# Editing a two-helix minibinder against a Streptomyces polyketide synthase

Target, a polyketide synthase from an unclassified Streptomyces (possibly a single domain): MSSNIHPHSQEGLEAWLAEQIATHVGVPSGQILPDVDFADHGLESVSAFVLCGDIETYLDLAIEPTAAWDHPTVRALAQYLRGQLDLRDGPELSGLGSAKDHGGAGS

Starting binder, 70 residues: SSLSAEELLNLKAKIARLEAYLEAVVERYEERREKAHSEEERERVDWLGDFIDDFVEELAELRAEVAAAA

Predicted structure:
């Protein structure tokens, strides 16, 4: 049983997003809750757009410019990103044997 | 406030990037406004409009910082 969360799994994306948002608002990442609107965490509009740019860089992925508004919680945005990664990389990246790169099959 | 030349250059670059992003978001807003048919869709478009207004105000504050440093 794997002890590590795959970085681009749903949980990995949620963790990464929480870290980015926490940095912008100046709190520990554990205080960023997955079902709470970014605005209720105190994320400013400018920071939401910076977050979108950071996501595109981190995942090497073009996303909708309104993504953080359309999907305004960590869980919702991670679900959107997971779906976008599936479109780019093919179905499901949850394999336990995958390398750090996105190009391998799930095993 | 007092900005170094490097800090001012970085702020100008940040503003330019944010202006481009705002333009893309406004384009999405206009498209959604034209296509909104349900009450739910119209409400979400109104919220996006409010979000854009807040962003424009924040961007204006950043531009004022650059102008004050000039």
């Amino acid at each position: 049983m794997s002890s590590n969360i795959h970085p681009h799994s749903q949980e990995g994306l949620e963790a990464w997003l929480a870290e980015q948002i926490a940095t912008h608002v100046g709190v520990p990442s554990g205080q960023i809750l997955p079902d709470v609107d970014f605005a209720d965490h105190g994320l400013e509009s400018v920071s939401a757009f910076v977050l979108c740019g950071d996501i595109e860089t981190y995942l090497d992925l073009a996303i909708e410019p309104t993504a953080a508004w359309d999907h305004p919680t960590v869980r919702a945005l991670a679900q959107y990103l997971r779906g976008q990664l599936d479109l780019r990389d093919g179905p499901e990246l949850s394999g336990l044997g995958s390398a750090k790169d996105h190009g391998g099959a799930g095993s | 406030s007092s900005l170094s030349a490097e800090e001012l250059l970085n702020l100008k670059a940040k503003i330019a990037r944010l202006e481009a992003y705002l333009e893309a978001v406004v384009e999405r807003y206009e498209e959604r406004r034209e296509k909104a048919h349900s009450e739910e869709e119209r409400e979400r478009v109104d919220w996006l409009g409010d979000f854009i207004d807040d962003f424009v105000e924040e961007l204006a504050e950043l531009r004022a910082e650059v102008a004050a440093a000039a």

The site combined a largely nonpolar patch (target Val46, Phe49, Pro65 and Trp69) with hydroxyl groups (Ser45, Thr66) and acidic side chains (Glu44, Glu56, Glu64, Asp70). The binder lay across it with both helices. All structures and binding outcomes were computed, not measured. Below, edits always refer to the binder, and target residues are marked as such.

## Design 1: Arg28 to Glu, Glu58 to Gln

Arg28, in the first helix, formed a salt bridge with target Glu64. Glu58, in the second, touched target Val46 and sat near the like-charged target Glu44. With both edits adopted, predicted binding stayed about the same, and the starting binder remained the current lead. The salt bridge vanished, while Gln58 packed against target Glu44. Losing an attraction may have offset removing a repulsion.

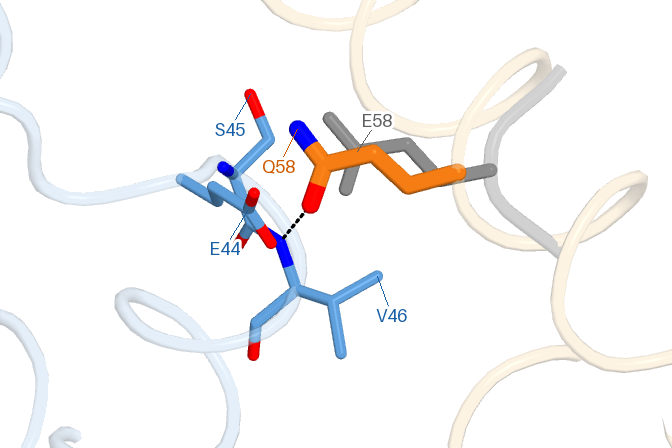
Glu58 to Gln beside target Glu44, Ser45 and Val46, with the old side chain gray, the new one orange and target residues blue. Only one of the repeated predictions is pictured each time, with dashes for its possible hydrogen bonds; the text counts only contacts that most of the models share.

## Design 2: Val25 to Ile, Glu58 to Ile

Val25, in the first helix, packed against target Phe49, Pro65 and Thr66, while Glu58 hydrogen-bonded to the backbone of target Val46. Carrying two isoleucines there, the binder formed a weaker predicted interaction than the current lead. No reliable pose emerged. Crowding at 25 or a lost hydrogen bond at 58 could have been responsible.

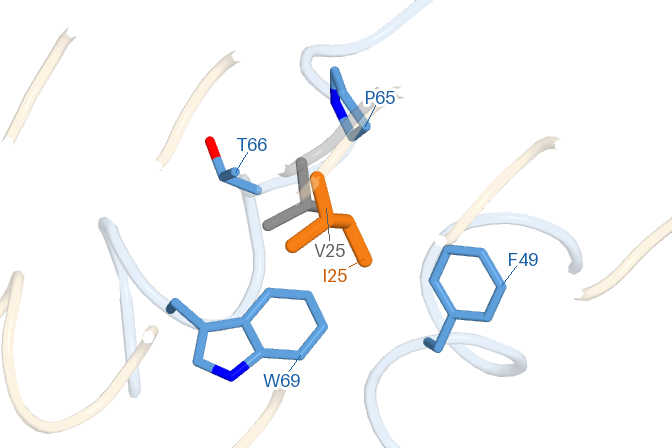
Val25 to Ile, with target Phe49, Pro65, Thr66 and Trp69.

## Design 3: Glu58 to Gln, Val66 to Ala

Glu58 still faced target Glu44, and binder Val66, late in the second helix, had no lasting target contact. The modelled interface bound better, making this design the current lead. Gln58 packed on target Val46, and binder Asp54 gained a hydrogen bond to target Ser45. Removing a negative charge while keeping Arg28 plausibly helped, though Ala66 may also have contributed.

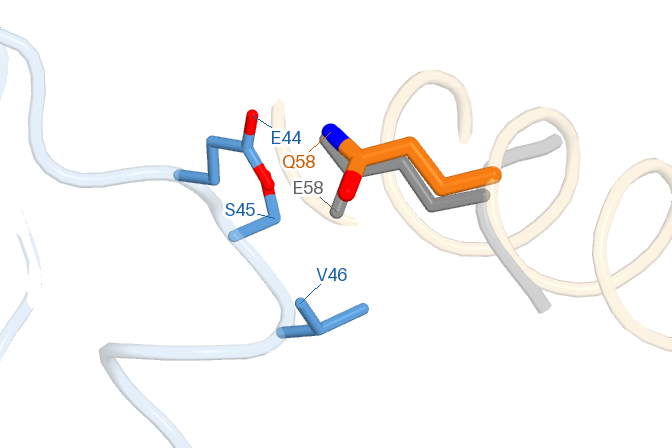
Glu58 to Gln, with target Glu44, Ser45 and Val46.

## Design 4: Arg28 to Met, Phe51 to Leu

Arg28 paired with target Glu64, and Phe51, in the second helix, rested on target Trp69. This variant was predicted to engage the target less strongly than the current lead. Its placement was uncertain. Losing the charge, the aromatic ring or both may have mattered.

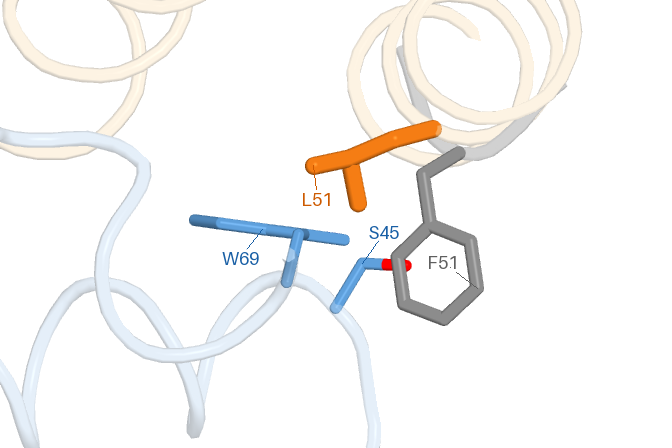
Phe51 to Leu laid onto the earlier pose, with target Ser45 and Trp69.

## Design 5: Glu43 to Gln, Phe55 to Ala

In the second helix, Glu43 made no steady target contact, whereas Phe55 packed on target Ser45, Val46 and Phe49. Given these edits, the variant was expected to surpass the current lead, and replaced it. The backbones of Ala55 and Phe51 now hydrogen-bonded to target Ser45, although binder Arg32 stopped packing on target Thr66. The smaller side chain probably let the helix settle closer; Gln43 might also have helped by reducing negative charge.

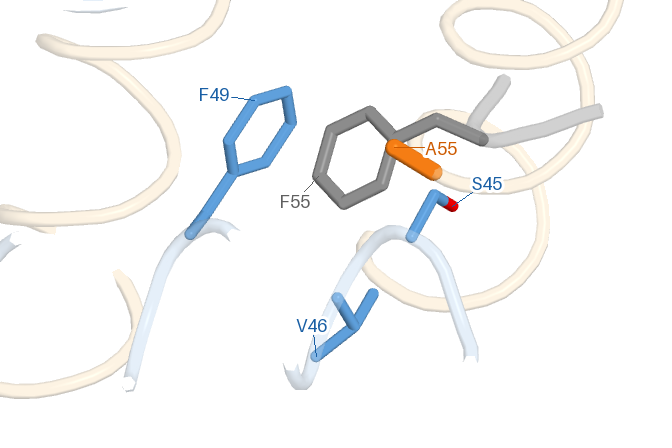
Phe55 to Ala, with target Ser45, Val46 and Phe49.

## Design 6: Arg28 to Tyr, Arg44 to Gly

Arg28 bridged to target Glu64, while Arg44, in the second helix, grazed target Trp69. Once these edits were introduced, the design became a far weaker predicted binder, with no dependable pose. Two positive charges had been removed opposite an acidic target, and glycine may have loosened the helix.

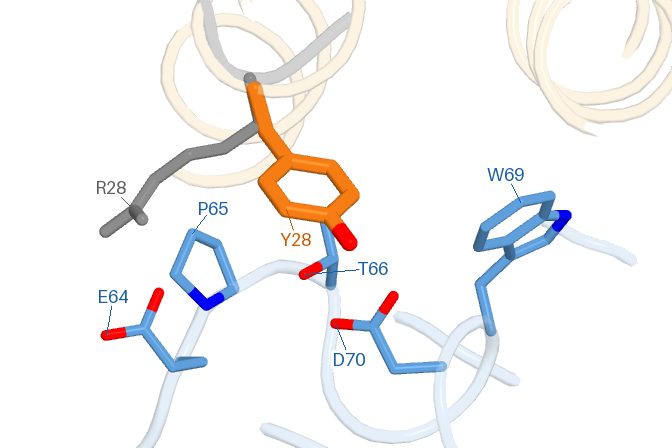
Arg28 to Tyr laid onto the earlier pose, with target Glu64, Pro65, Thr66, Trp69 and Asp70.

## Design 7: Val25 to Ala, His37 to Glu

Val25 contacted target Phe49, Pro65 and Thr66; His37 lay in the connecting loop without steady target contact. With the pair adopted, the binder was computed to bind more tightly and became the current lead. Ala25 kept only target Phe49, but binder Leu48 reached target Thr66 and Ala55 reached target Val46. Less bulk again seemed to allow a closer fit, although the edits were not separated.

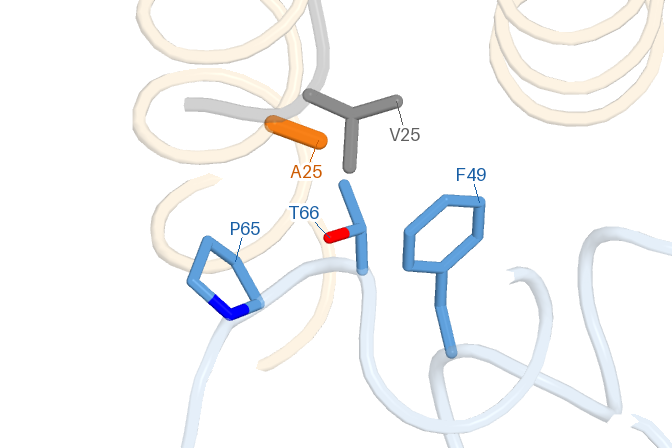
Val25 to Ala, with target Phe49, Pro65 and Thr66.

## Design 8: Ala25 to Glu, Asp54 to Glu

Ala25 sat against target Phe49, and Asp54, in the second helix, brushed target Ser45. Carrying both glutamates, the binder formed a much weaker predicted interaction than the current lead. The pose shifted, Glu25 lay near target Glu56, and binder Tyr21 lost its hydrogen bonds to target Cys52 and Glu56. New salt bridges from the binder's arginines did not compensate. A long, charged side chain probably suited the tight nonpolar space at 25 poorly.

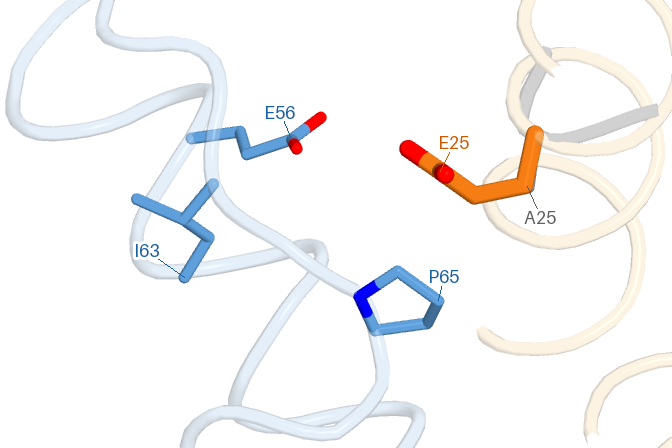
Ala25 to Glu, with the old binder laid onto the new pose beside target Glu56, Ile63 and Pro65.

## Design 9: Ala55 to Glu, Gln58 to Tyr

Ala55 nestled against target Ser45, Val46 and Phe49, and Gln58 hydrogen-bonded to the backbone of target Val46. The modelled interface bound far worse, and its geometry could not be trusted. Burying a charge at 55 or adding a ring at 58 may have pushed the helix away.

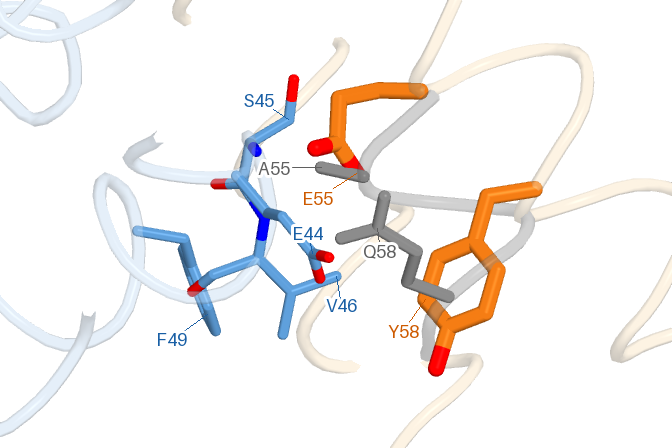
Ala55 to Glu and Gln58 to Tyr, with target Glu44, Ser45, Val46 and Phe49.

## Design 10: Leu22 to Tyr, Arg28 to Lys

Leu22, in the first helix, packed on target Phe49, while Arg28 contacted target Glu64 and Pro65. The variant was predicted to engage the target much less strongly than the current lead. No convincing pose was found. Lysine preserved the charge, so tyrosine's bulk or the loss of arginine's reach and shape seemed likelier causes.

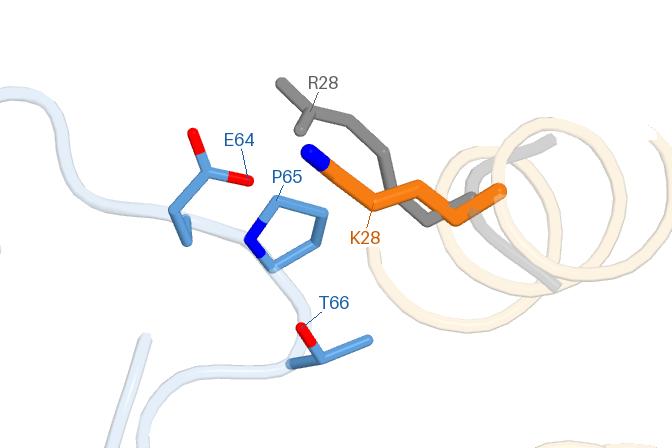
Arg28 to Lys laid onto the earlier pose, with target Glu64, Pro65 and Thr66.

## Design 11: Tyr21 to Gln, Leu48 to Pro

Tyr21, in the first helix, covered target Gly53 and Pro65 and hydrogen-bonded to target Glu56 and the Cys52 backbone. Leu48, in the second, packed on target Thr66 and Trp69. Given these edits, the variant was expected to fall far short of the current lead. Its pose was unresolved. Proline likely disrupted the helix, and glutamine lacked tyrosine's broad packing surface.

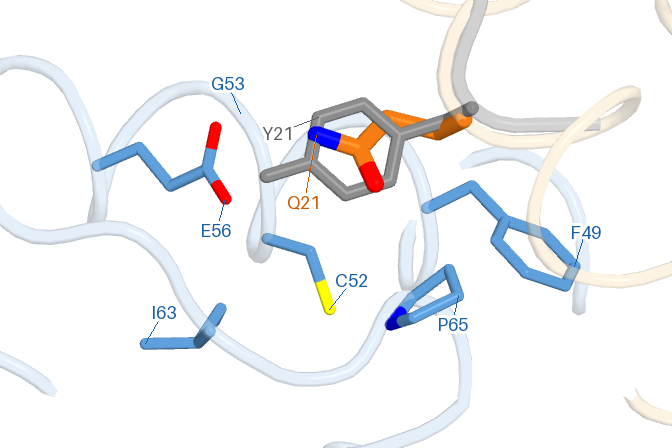
Tyr21 to Gln laid onto the earlier pose, with target Phe49, Cys52, Gly53, Glu56, Ile63 and Pro65.

## Design 12: Leu3 to Met, Leu22 to Ile

Leu3, near the N-terminus, had no persistent target contact; Leu22 touched target Phe49. Once both edits were introduced, the design became a tighter predicted binder and the current lead. Ile22 still packed on target Phe49, and binder Tyr21 lost its hydrogen bond to the backbone of target Cys52. The contacts did not explain the gain.

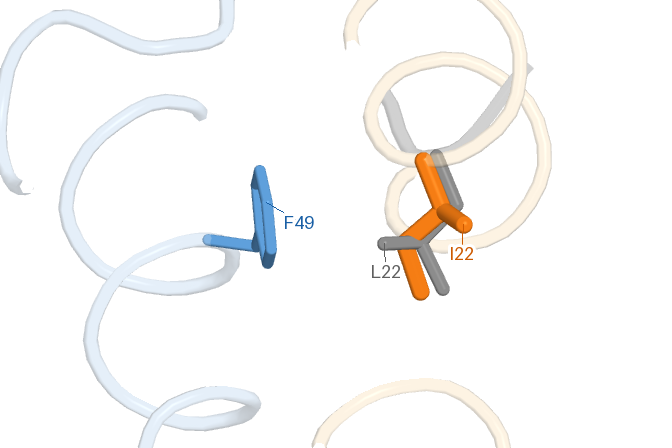
Leu22 to Ile, with target Phe49.

## Design 13: Phe51 to Val, Gln58 to His

Phe51 spanned target Ser45, Ala48, Phe49 and Trp69, while Gln58 lay against target Glu44 and Val46. With these edits adopted, the binder was computed to bind far more loosely and lacked a credible pose. Valine was probably too small to fill the ring's place, and histidine may not have reproduced glutamine's hydrogen bond.

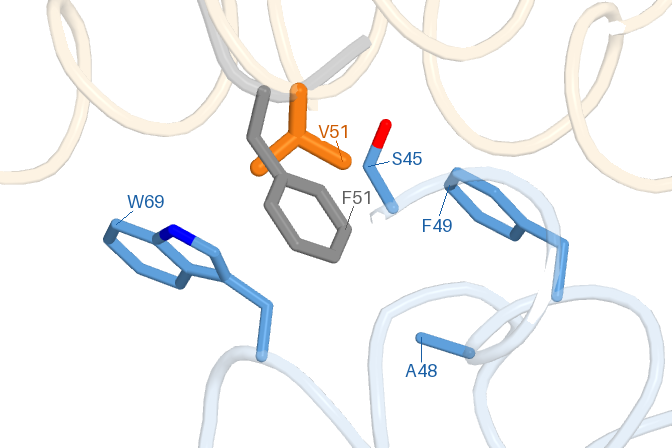
Phe51 to Val laid onto the earlier pose, with target Ser45, Ala48, Phe49 and Trp69.

## Design 14: Leu48 to Ile, Phe51 to Tyr

Leu48 and Phe51, a helical turn apart, both packed on target Trp69. Carrying these chemically modest edits, the binder formed a far weaker predicted interaction than the current lead. It could not be placed reliably. The patch may have had no room for altered branching or an added hydroxyl.

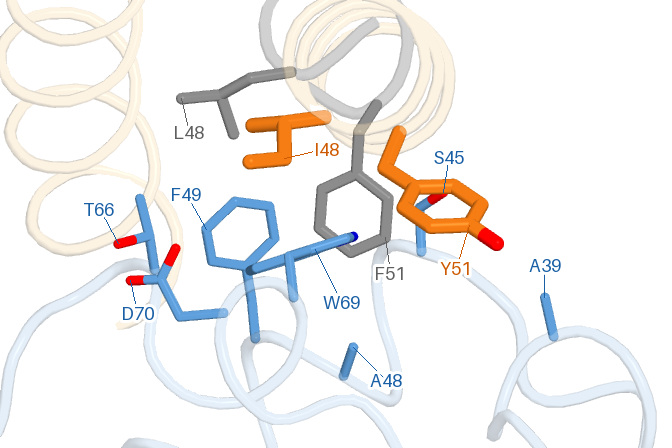
Leu48 to Ile and Phe51 to Tyr, with target Ala39, Ser45, Ala48, Phe49, Thr66, Trp69 and Asp70.

## Design 15: Leu48 to Phe, Asp54 to Glu

Leu48 lay against target Thr66 and Trp69, and Asp54 only skimmed target Ser45. The modelled interface bound much worse, leaving the pose in doubt. Phenylalanine may have overfilled leucine's space, though Glu54 could have shared the blame.

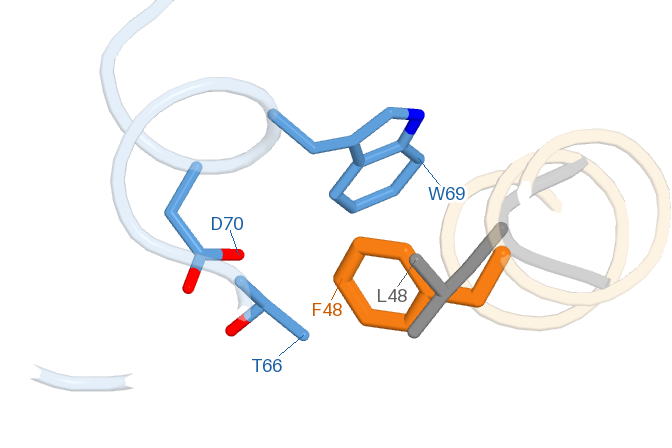
Leu48 to Phe laid onto the earlier pose, with target Thr66, Trp69 and Asp70.

## Design 16: Arg28 to Asn, Leu48 to Val

Arg28 reached target Glu64, Pro65 and Thr66, and Leu48 touched target Thr66 and Trp69. The variant was predicted to engage the target far less strongly than the current lead. No clear binding arrangement emerged. Both replacements were shorter and probably left gaps, and asparagine could not form a salt bridge.

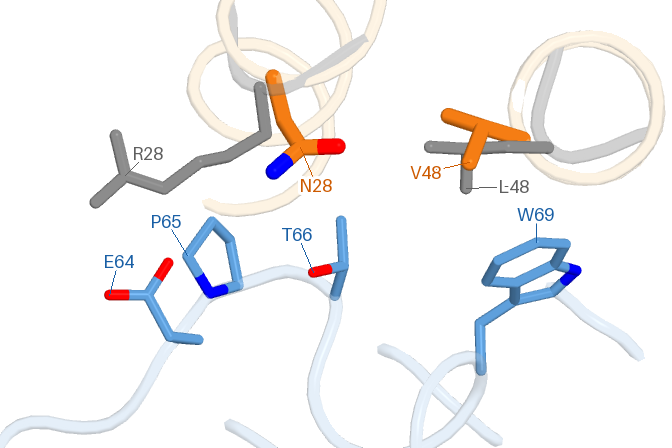
Arg28 to Asn and Leu48 to Val laid onto the earlier pose, with target Glu64, Pro65, Thr66 and Trp69.

## Design 17: Ile22 to Ala, Asp54 to Glu

Ile22 packed on target Phe49, and Asp54 lightly touched target Ser45. Given these edits, the variant was expected to fall short of the current lead. Glu54 hydrogen-bonded to target Ser45, but Ala22 scarcely reached target Phe49 and binder Leu18 lost target Val46. The lost nonpolar packing may have outweighed the new bond.

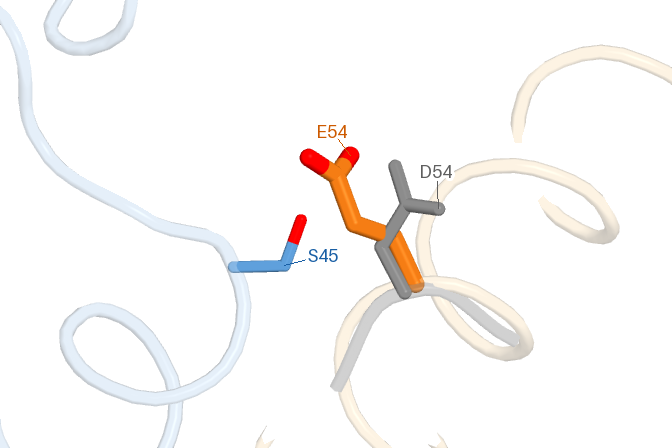
Asp54 to Glu, with target Ser45.

## The final binder

Design 12 was the best overall, with a confidently modelled interface and far better predicted binding than the start. It carried the edits of designs 3, 5, 7 and 12: Met3, Ile22, Ala25, Glu37, Gln43, Ala55, Gln58 and Ala66.

Final binder: SSMSAEELLNLKAKIARLEAYIEAAVERYEERREKAESEEERQRVDWLGDFIDDAVEQLAELRAEAAAAA

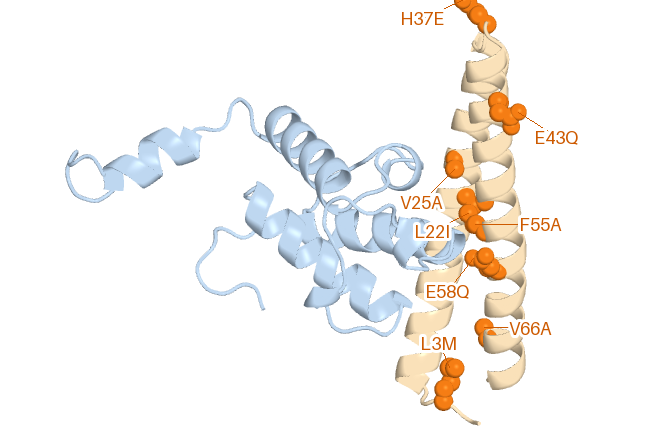
The final complex, with the target pale blue, the binder pale orange and side chains that differ from the start as orange spheres.

## What this target wants

The predictions favored a close, nonpolar fit around target Phe49 and Trp69. Binder Leu18 and a mid-sized aliphatic residue at 22 met target Phe49, with small alanines at 25 and 55 apparently letting the helices approach. Leu48 and Phe51 covered target Trp69, and every design that replaced either fared worse, even with similar side chains.

Around this core, the favored binder had Tyr21 hydrogen-bonding to target Glu56, Arg28 and Arg32 pairing with target Glu64 and Asp70, and neutral Gln58 beside target Glu44. The predictions argued against bulk or negative charge at 25 and 55, very large or small residues at 22, glutamate at 54, and glycine or proline within the second helix. Because edits always came in pairs, these preferences remained inferences about individual positions.